# Substitutions in a minibinder against a Lactococcus DUF1048 protein

The target is a DUF1048 domain-containing protein from Lactococcus.

Target sequence: MAEHRNIVDRMIGLEEKREFHEFENRAQKLGENYYEDYKELKKYIWHSGVTKWADFKFIFGQVLDLLEEAKIQDKELTDLIGPDVATFIDEMMDDNSWGKKQKNKLNKELKNGFR

Starting binder sequence: NPPLREGALTNAELARTPEPEVVAALRRFIAAHRRDLRAARAGDEEAREAVKYYRATLIVARRRFPGNPEVRRLVDEAAAL

In silico complex, binder last:
């Protein structure tokens, strides 16, 4: 059932493919409605510009943890995180901002001080 | 999937925490967040990984309880660390 995108197949190795299939298996176990939510979120994340598998894995894990919790509570994902799911995902993808802020700060200091 | 850490609060744990209990849970979480930020800055790789998860929890906390001013204060405090 899992549909591999050409980009994913070209960019990841065997271990990453296994991890991807494990996420798909978790999602399928949630049942039709939650699996449809997962598929839409996956599509959004794939078109978002994330380039590292570690970042995909972190986001997919968070999404599945929340969908699994929504299923346990018999709720919608929007009941847990609010109606603007896309902005939630965007913030999750930008959640490396602590590390990004430290990198930006270092680069600024080196640029100013080194020059 | 980080190992269990004292005071940690994941997205799933937050999602199942009732609103009357969430302030106490966030207070313990802030202490864990401060502890692990200090450890991460000192080079602790496990703490560094945990801090990534803590930020995600704060994103959910703010969104789930928008009308709770004490939650907002606690989330802002944690975000400022």
């Amino acid at each position: 059932m899992a549909e591999h995108r050409n980009i994913v197949d070209r960019m990841i190795g065997l271990e990453e493919k296994r991890e991807f299939h494990e996420f798909e298996n978790r999602a399928q176990k949630l049942g039709e409605n939650y699996y449809e939510d997962y598929k839409e979120l996956k599509k959004y994340i794939w078109h978002s510009g994330v380039t590292k598998w570690a970042d995909f894995k972190f986001i997919f894990g968070q999404v599945l943890d929340l969908l699994e919790e929504a299923k346990i509570q018999d709720k919608e994902l929007t009941d847990l995180i609010g109606p603007d799911v896309a902005t939630f995902i965007d913030e999750m993808m930008d959640d490396n901002s602590w590390g990004k802020k430290q990198k930006n700060k270092l680069n600024k200091e080196l640029k100013n001080g080194f020059r | 999937n980080p190992p269990l850490r004292e005071g940690a609060l994941t997205n799933a744990e937050l999602a199942r925490t009732p609103e009357p209990e969430v302030v106490a849970a966030l207070r313990r979480f802030i202490a864990a967040h401060r502890r692990d930020l200090r450890a991460a800055r000192a080079g602790d790789e496990e703490a560094r990984e945990a801090v990534k998860y803590y930020r995600a929890t704060l994103i959910v906390a703010r969104r789930r309880f928008p009308g709770n001013p004490e939650v907002r204060r606690l989330v802002d405090e944690a975000a400022a660390l």

All structures and effects described here come from computational assessment of the interface, and none has been measured in an experiment.

## Step 1: R16E/K52H

The binder substitutions R16E/K52H are predicted to weaken binding greatly. In the starting design, Arg16 on helix 1 forms a salt bridge with target Glu69, and Lys52 on helix 3 lies against target Phe58. The variant cannot be placed reliably on the target. Repulsion between the two glutamates is a plausible cause, although either substitution could contribute. The starting design remains the baseline.

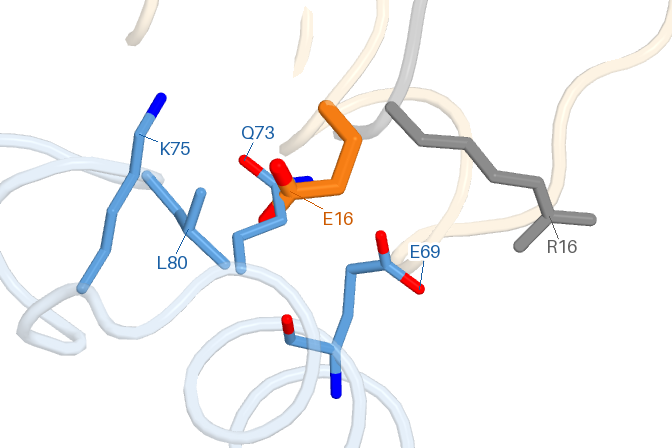
R16E, laid onto the earlier pose, with the old side chain gray, the new one orange, and target Glu69, Gln73, Lys75 and Leu80 blue. These views use one predicted model apiece and draw its polar contacts as dashes; the text follows the consensus of the predictions, so the two can differ.

## Step 2: A15L

With A15L, predicted affinity is higher. Binder Ala15 touches target Leu80 and makes a backbone hydrogen bond to target Gln73. Leucine keeps both contacts and also reaches target Glu69, suggesting that it fills space a methyl group leaves empty. The pose shifts, bringing binder Leu58, Ile59 and Ala79 against target Trp98 and separating binder Tyr53 from target Gln62. A15L enters the baseline.

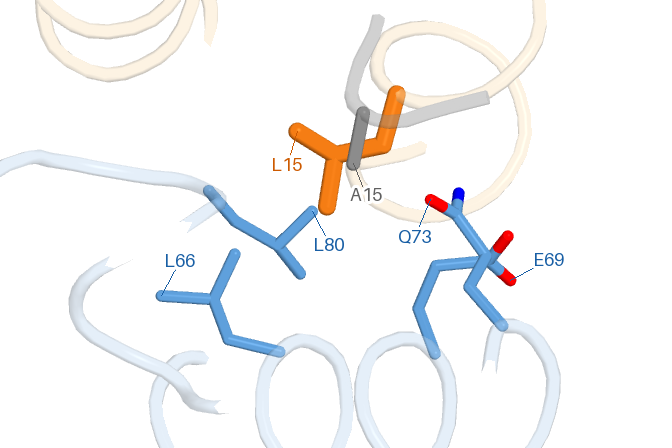
A15L beside target Leu66, Glu69, Gln73 and Leu80.

## Step 3: R55A/I59H

R55A/I59H is predicted to diminish binding sharply and is dropped. In the baseline, both binder residues touch target Trp98, and Ile59 also rests on target Phe88, Glu91 and Met92. No dependable pose emerges for the variant. Polar histidine may suit this largely hydrophobic patch poorly, but its effect cannot be separated from the loss of the arginine.

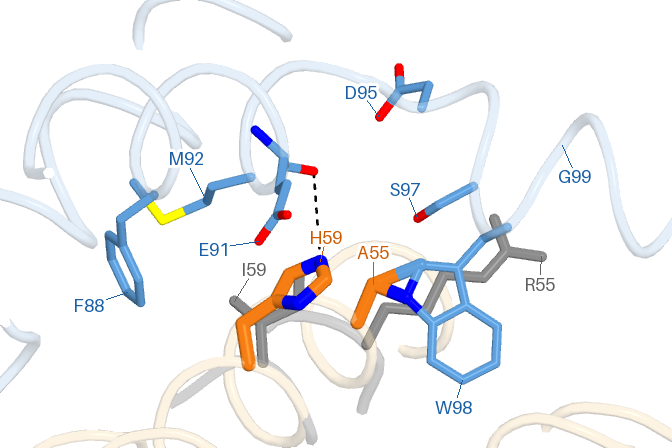
R55A/I59H with target Phe88, Glu91, Met92, Asp95 and Trp98.

## Step 4: R64H

R64H is predicted to boost binding greatly. Binder Arg64, on helix 3, only grazes target Leu80, whereas histidine packs against that residue and hydrogen-bonds to its backbone. The compact ring seems to fit here better than a long, charged chain. The pose shifts again: binder Arg55, Leu58 and Ile59 leave target Trp98, Arg55 meets target Asp95, and binder Arg63 meets target Thr87. The baseline now carries A15L/R64H.

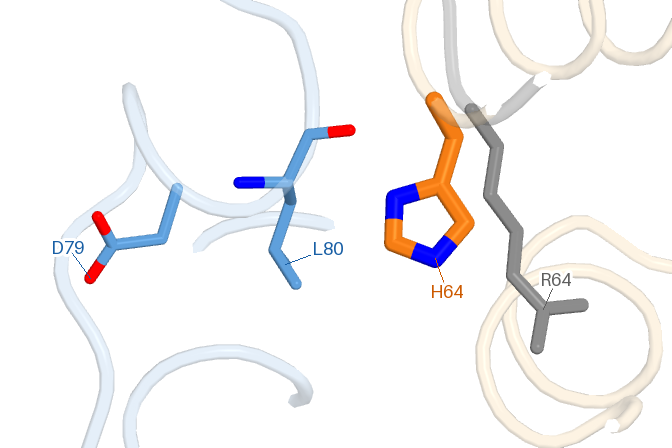
R64H next to target Asp79 and Leu80.

## Step 5: I59Y

Predicted affinity is much lower with I59Y. Tyrosine retains the contacts with target Phe88, Glu91 and Met92 and adds a hydrogen bond to target Asp95, while binder Asn11 gains target Leu66. However, binder Ala56 loses its contact with Met92. The large ring may disturb the close seating of helix 3, outweighing the extra bond. Ile59 stays.

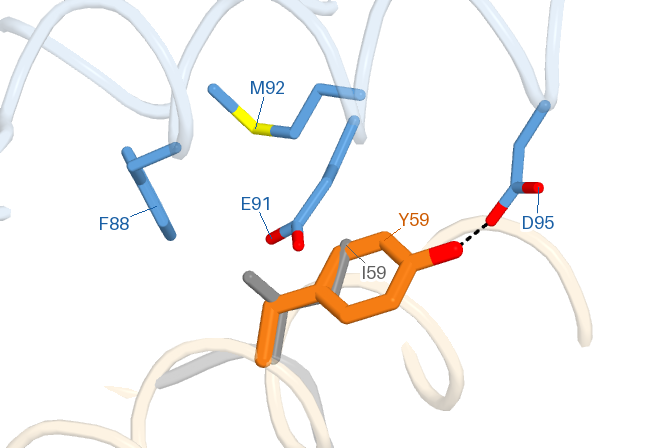
I59Y among target Phe88, Glu91, Met92 and Asp95.

## Step 6: L15A

The reversion L15A is predicted to weaken binding severely. It removes the binder side chain lying on target Glu69 and Leu80, and the complex can no longer be modelled with confidence. This supports keeping Leu15, although the contacts do not explain why alanine allows a defined pose in the starting design but not here.

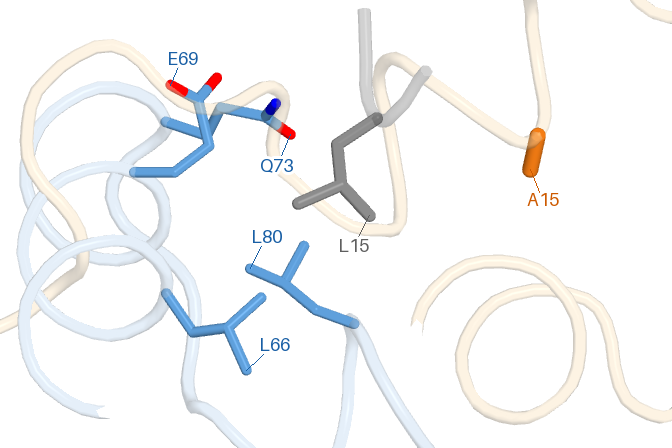
L15A, superimposed on the earlier pose, with target Leu66, Glu69, Gln73 and Leu80.

## Step 7: A56Y

A56Y lowers predicted affinity. In the baseline, binder Ala56 already touches target Phe58, Gln62 and Met92, and tyrosine reaches only those same residues. Binder Val60 gains target Leu66, but binder Arg55 loses target Asp95. A methyl group appears sufficient for this space, and the alanine is retained.

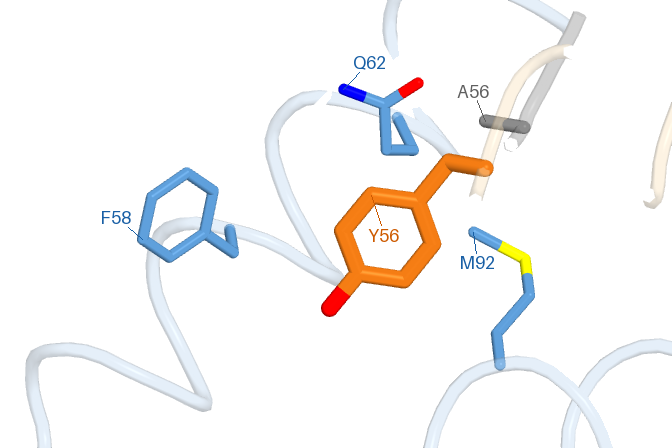
A56Y facing target Phe58, Gln62 and Met92.

## Step 8: A12H/I59Y

Together, A12H/I59Y are predicted to diminish binding. Binder Ala12 scarcely reaches target Glu69, while histidine hydrogen-bonds to it and also contacts target Asp65 and Glu68. Binder Tyr59, however, gives up target Phe88, Glu91 and Met92 for Trp98, and binder Arg55 and Arg63 each lose a contact. Given step 5, the tyrosine is the likelier liability. Neither substitution is kept.

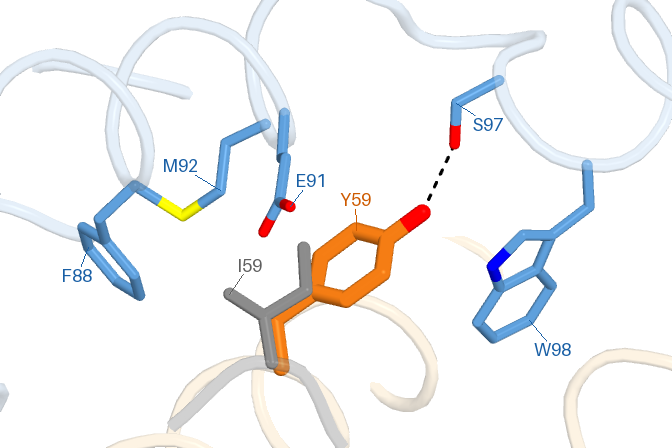
I59Y with target Phe88, Glu91, Met92, Ser97 and Trp98.

## Step 9: R16I/R63H

For R16I/R63H, predicted affinity is far lower, so the baseline stands. Binder Ile16 cannot form the salt bridge to target Glu69 and hardly touches it. Binder His63 preserves arginine's packing against target Ile81, Thr87 and Phe88, but loses a hydrogen bond to the backbone of target Asp84. Its link to target Glu91 becomes a hydrogen bond, with binder Arg62 taking over the salt bridge. This step alone cannot divide the loss between the two substitutions.

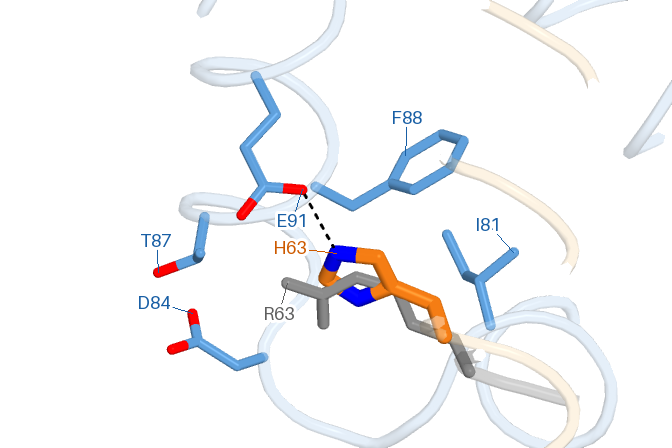
R63H beside target Ile81, Asp84, Thr87, Phe88 and Glu91.

## Step 10: L15F/R55K

L15F/R55K is predicted to weaken binding substantially and is set aside. Binder Phe15 adds contact with target Leu66 but loses the backbone hydrogen bond to target Gln73. Nearby, binder Asn11 loses its bond to target Gln62, and binder Arg16 its packing against target Glu69, as though the ring displaces helix 1. Binder Lys55 also fails to keep arginine's contact with target Asp95, so both substitutions may contribute.

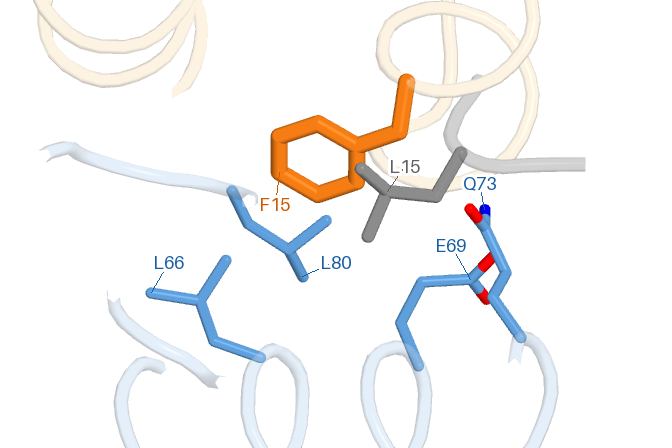
L15F among target Leu66, Glu69, Gln73 and Leu80.

## Step 11: R55K/I59F

A large fall in predicted affinity follows R55K/I59F. Binder Lys55 again finds no lasting partner in place of target Asp95. Binder Phe59 touches target Phe88, Glu91 and Met92, as isoleucine does, but binder Ala56 parts from Met92. This resembles step 5 and suggests crowding by the ring. The baseline is unchanged.

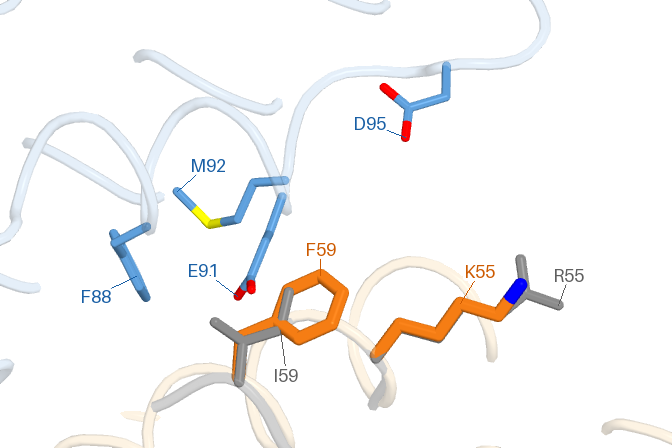
R55K/I59F with target Phe88, Glu91, Met92 and Asp95.

## Step 12: R16F

R16F is predicted to diminish binding drastically. Binder Arg16 both packs against target Glu69 and pairs with its charge, and with phenylalanine the model finds no reliable placement. Glutamate and isoleucine here also accompany large losses, so the positive charge probably matters. Arg16 is retained.

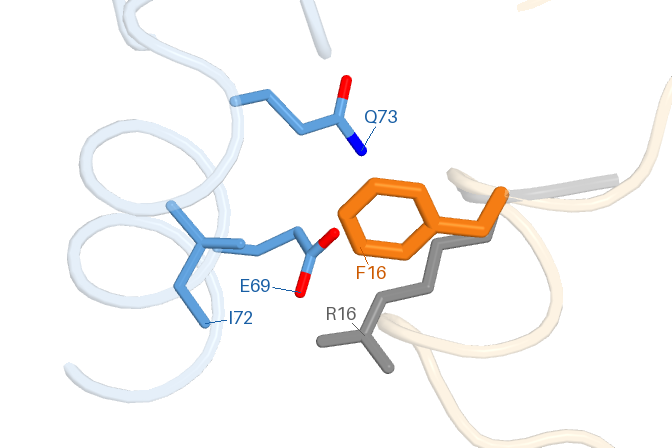
R16F, overlaid on the earlier pose, near target Glu69, Ile72 and Gln73.

## Step 13: I59F

On its own, I59F gives much lower predicted affinity and is not adopted. The ring keeps isoleucine's partners and adds target Asp95, yet binder Ala56 once more loses target Met92. A loss like that of step 11 therefore does not require R55K. Since tyrosine behaves similarly, aromatic size or shape is a likelier problem than the hydroxyl group.

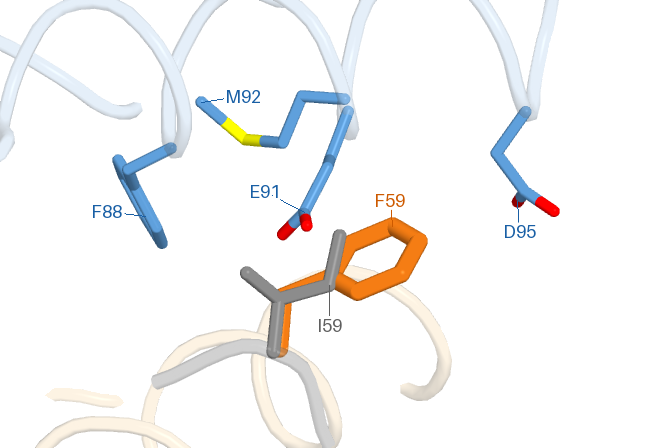
I59F against target Phe88, Glu91, Met92 and Asp95.

## Step 14: N11Q/R63M

N11Q/R63M is predicted to weaken binding. Binder Asn11 hydrogen-bonds to target Gln62, whereas the longer glutamine merely brushes the surface. Binder Met63 keeps the packing against target Ile81, Thr87 and Phe88 but loses the polar links to target Asp84 and Glu91, although binder Arg62 now pairs with Glu91. Lost polar contacts at either position could account for the result, and neither substitution is carried forward.

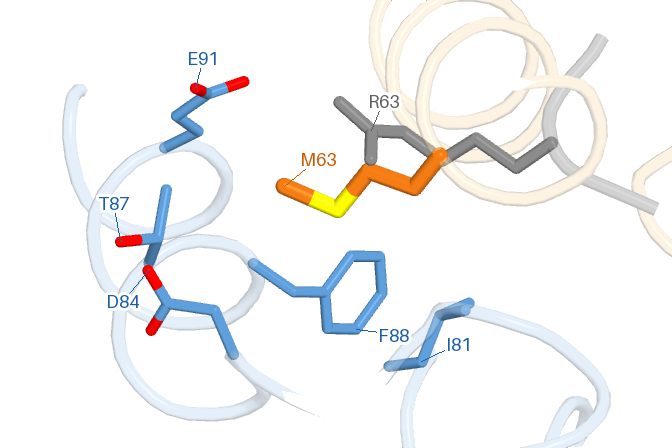
R63M near target Ile81, Asp84, Thr87, Phe88 and Glu91.

## Step 15: F29H/R63H

F29H/R63H is predicted to strengthen binding, and both substitutions join the baseline. Binder His63 again packs against target Ile81, Thr87 and Phe88 and hydrogen-bonds to target Glu91, giving up the salt bridge and the bond to target Asp84. Binder Arg55 loses target Asp95, and binder position 29, on helix 2, has no persistent target contact before or after. These contacts do not explain the gain, and neither substitution can be credited alone. The result does point to R16I as the main liability in step 9.

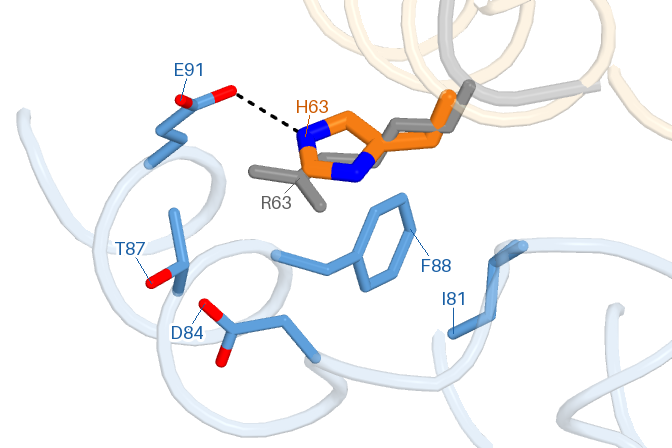
R63H with target Ile81, Asp84, Thr87, Phe88 and Glu91.

## Step 16: A12H

A12H leaves predicted affinity essentially unchanged. Where alanine only skims target Glu69, histidine hydrogen-bonds to it and packs along target Asp65, Glu68 and Glu69. Binder Asn11 also gains a bond to Asp65. The cost of stripping water from these acidic groups may offset the new contacts. The baseline keeps Ala12.

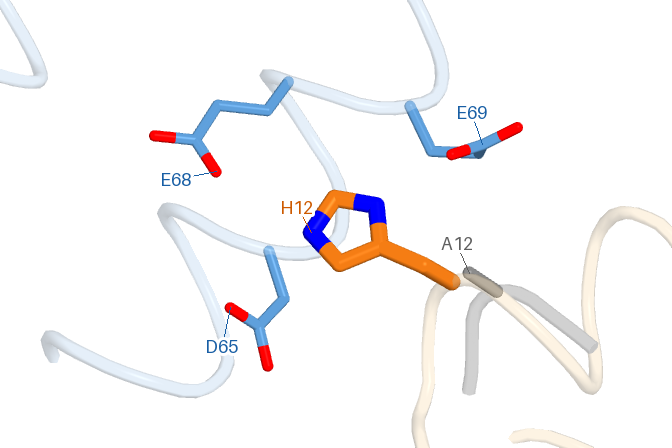
A12H alongside target Asp65, Glu68 and Glu69.

## The final design: A15L/F29H/R63H/H64 in context

The best design in the series is that of step 15, carrying A15L/F29H/R63H/R64H. Its interface is modelled with confidence, and its predicted affinity is far higher than that of the starting design.

Final binder sequence: NPPLREGALTNAELLRTPEPEVVAALRRHIAAHRRDLRAARAGDEEAREAVKYYRATLIVARHHFPGNPEVRRLVDEAAAL

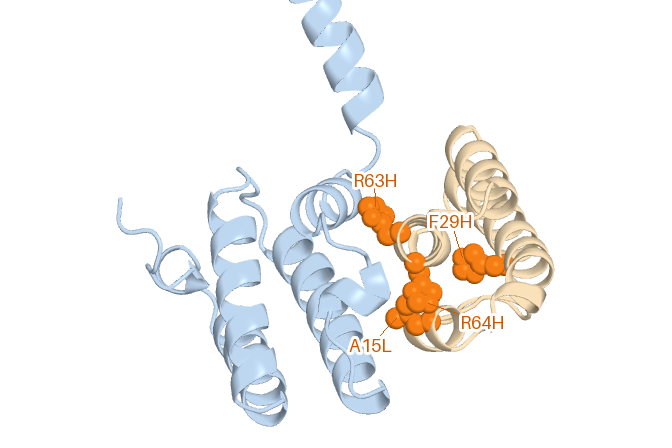
The whole final complex, with the target pale blue, the binder pale orange, and side chains that differ from the start as orange spheres.

## What this target wants from a binder

On binder helix 1, the predictions favor leucine at 15 to cover target Glu69 and Leu80, and arginine at 16 to pair with Glu69. Asparagine at 11 supplies a hydrogen bond to target Gln62, although its value is not tested alone.

On binder helix 3, they favor a small residue at 56 and isoleucine at 59, seated on the hydrophobic patch around target Phe88 and Met92. Histidine is preferred at 64, where it bonds to the backbone of target Leu80. At 63, arginine and histidine both combine packing with a polar link to target Glu91, and histidine comes out ahead when paired with F29H. Binder Lys52 and Tyr53 on target Phe58, Val60 on target Phe88, and Arg55 at the backbone of target Glu91 complete the interface.

The predictions argue against removing the binder's positive charge at 16, shrinking position 15, or placing aromatic rings at 56 or 59, and possibly at 15. They favor side chains that fit while preserving their neighbors' contacts, since added contacts alone do not reliably raise predicted affinity.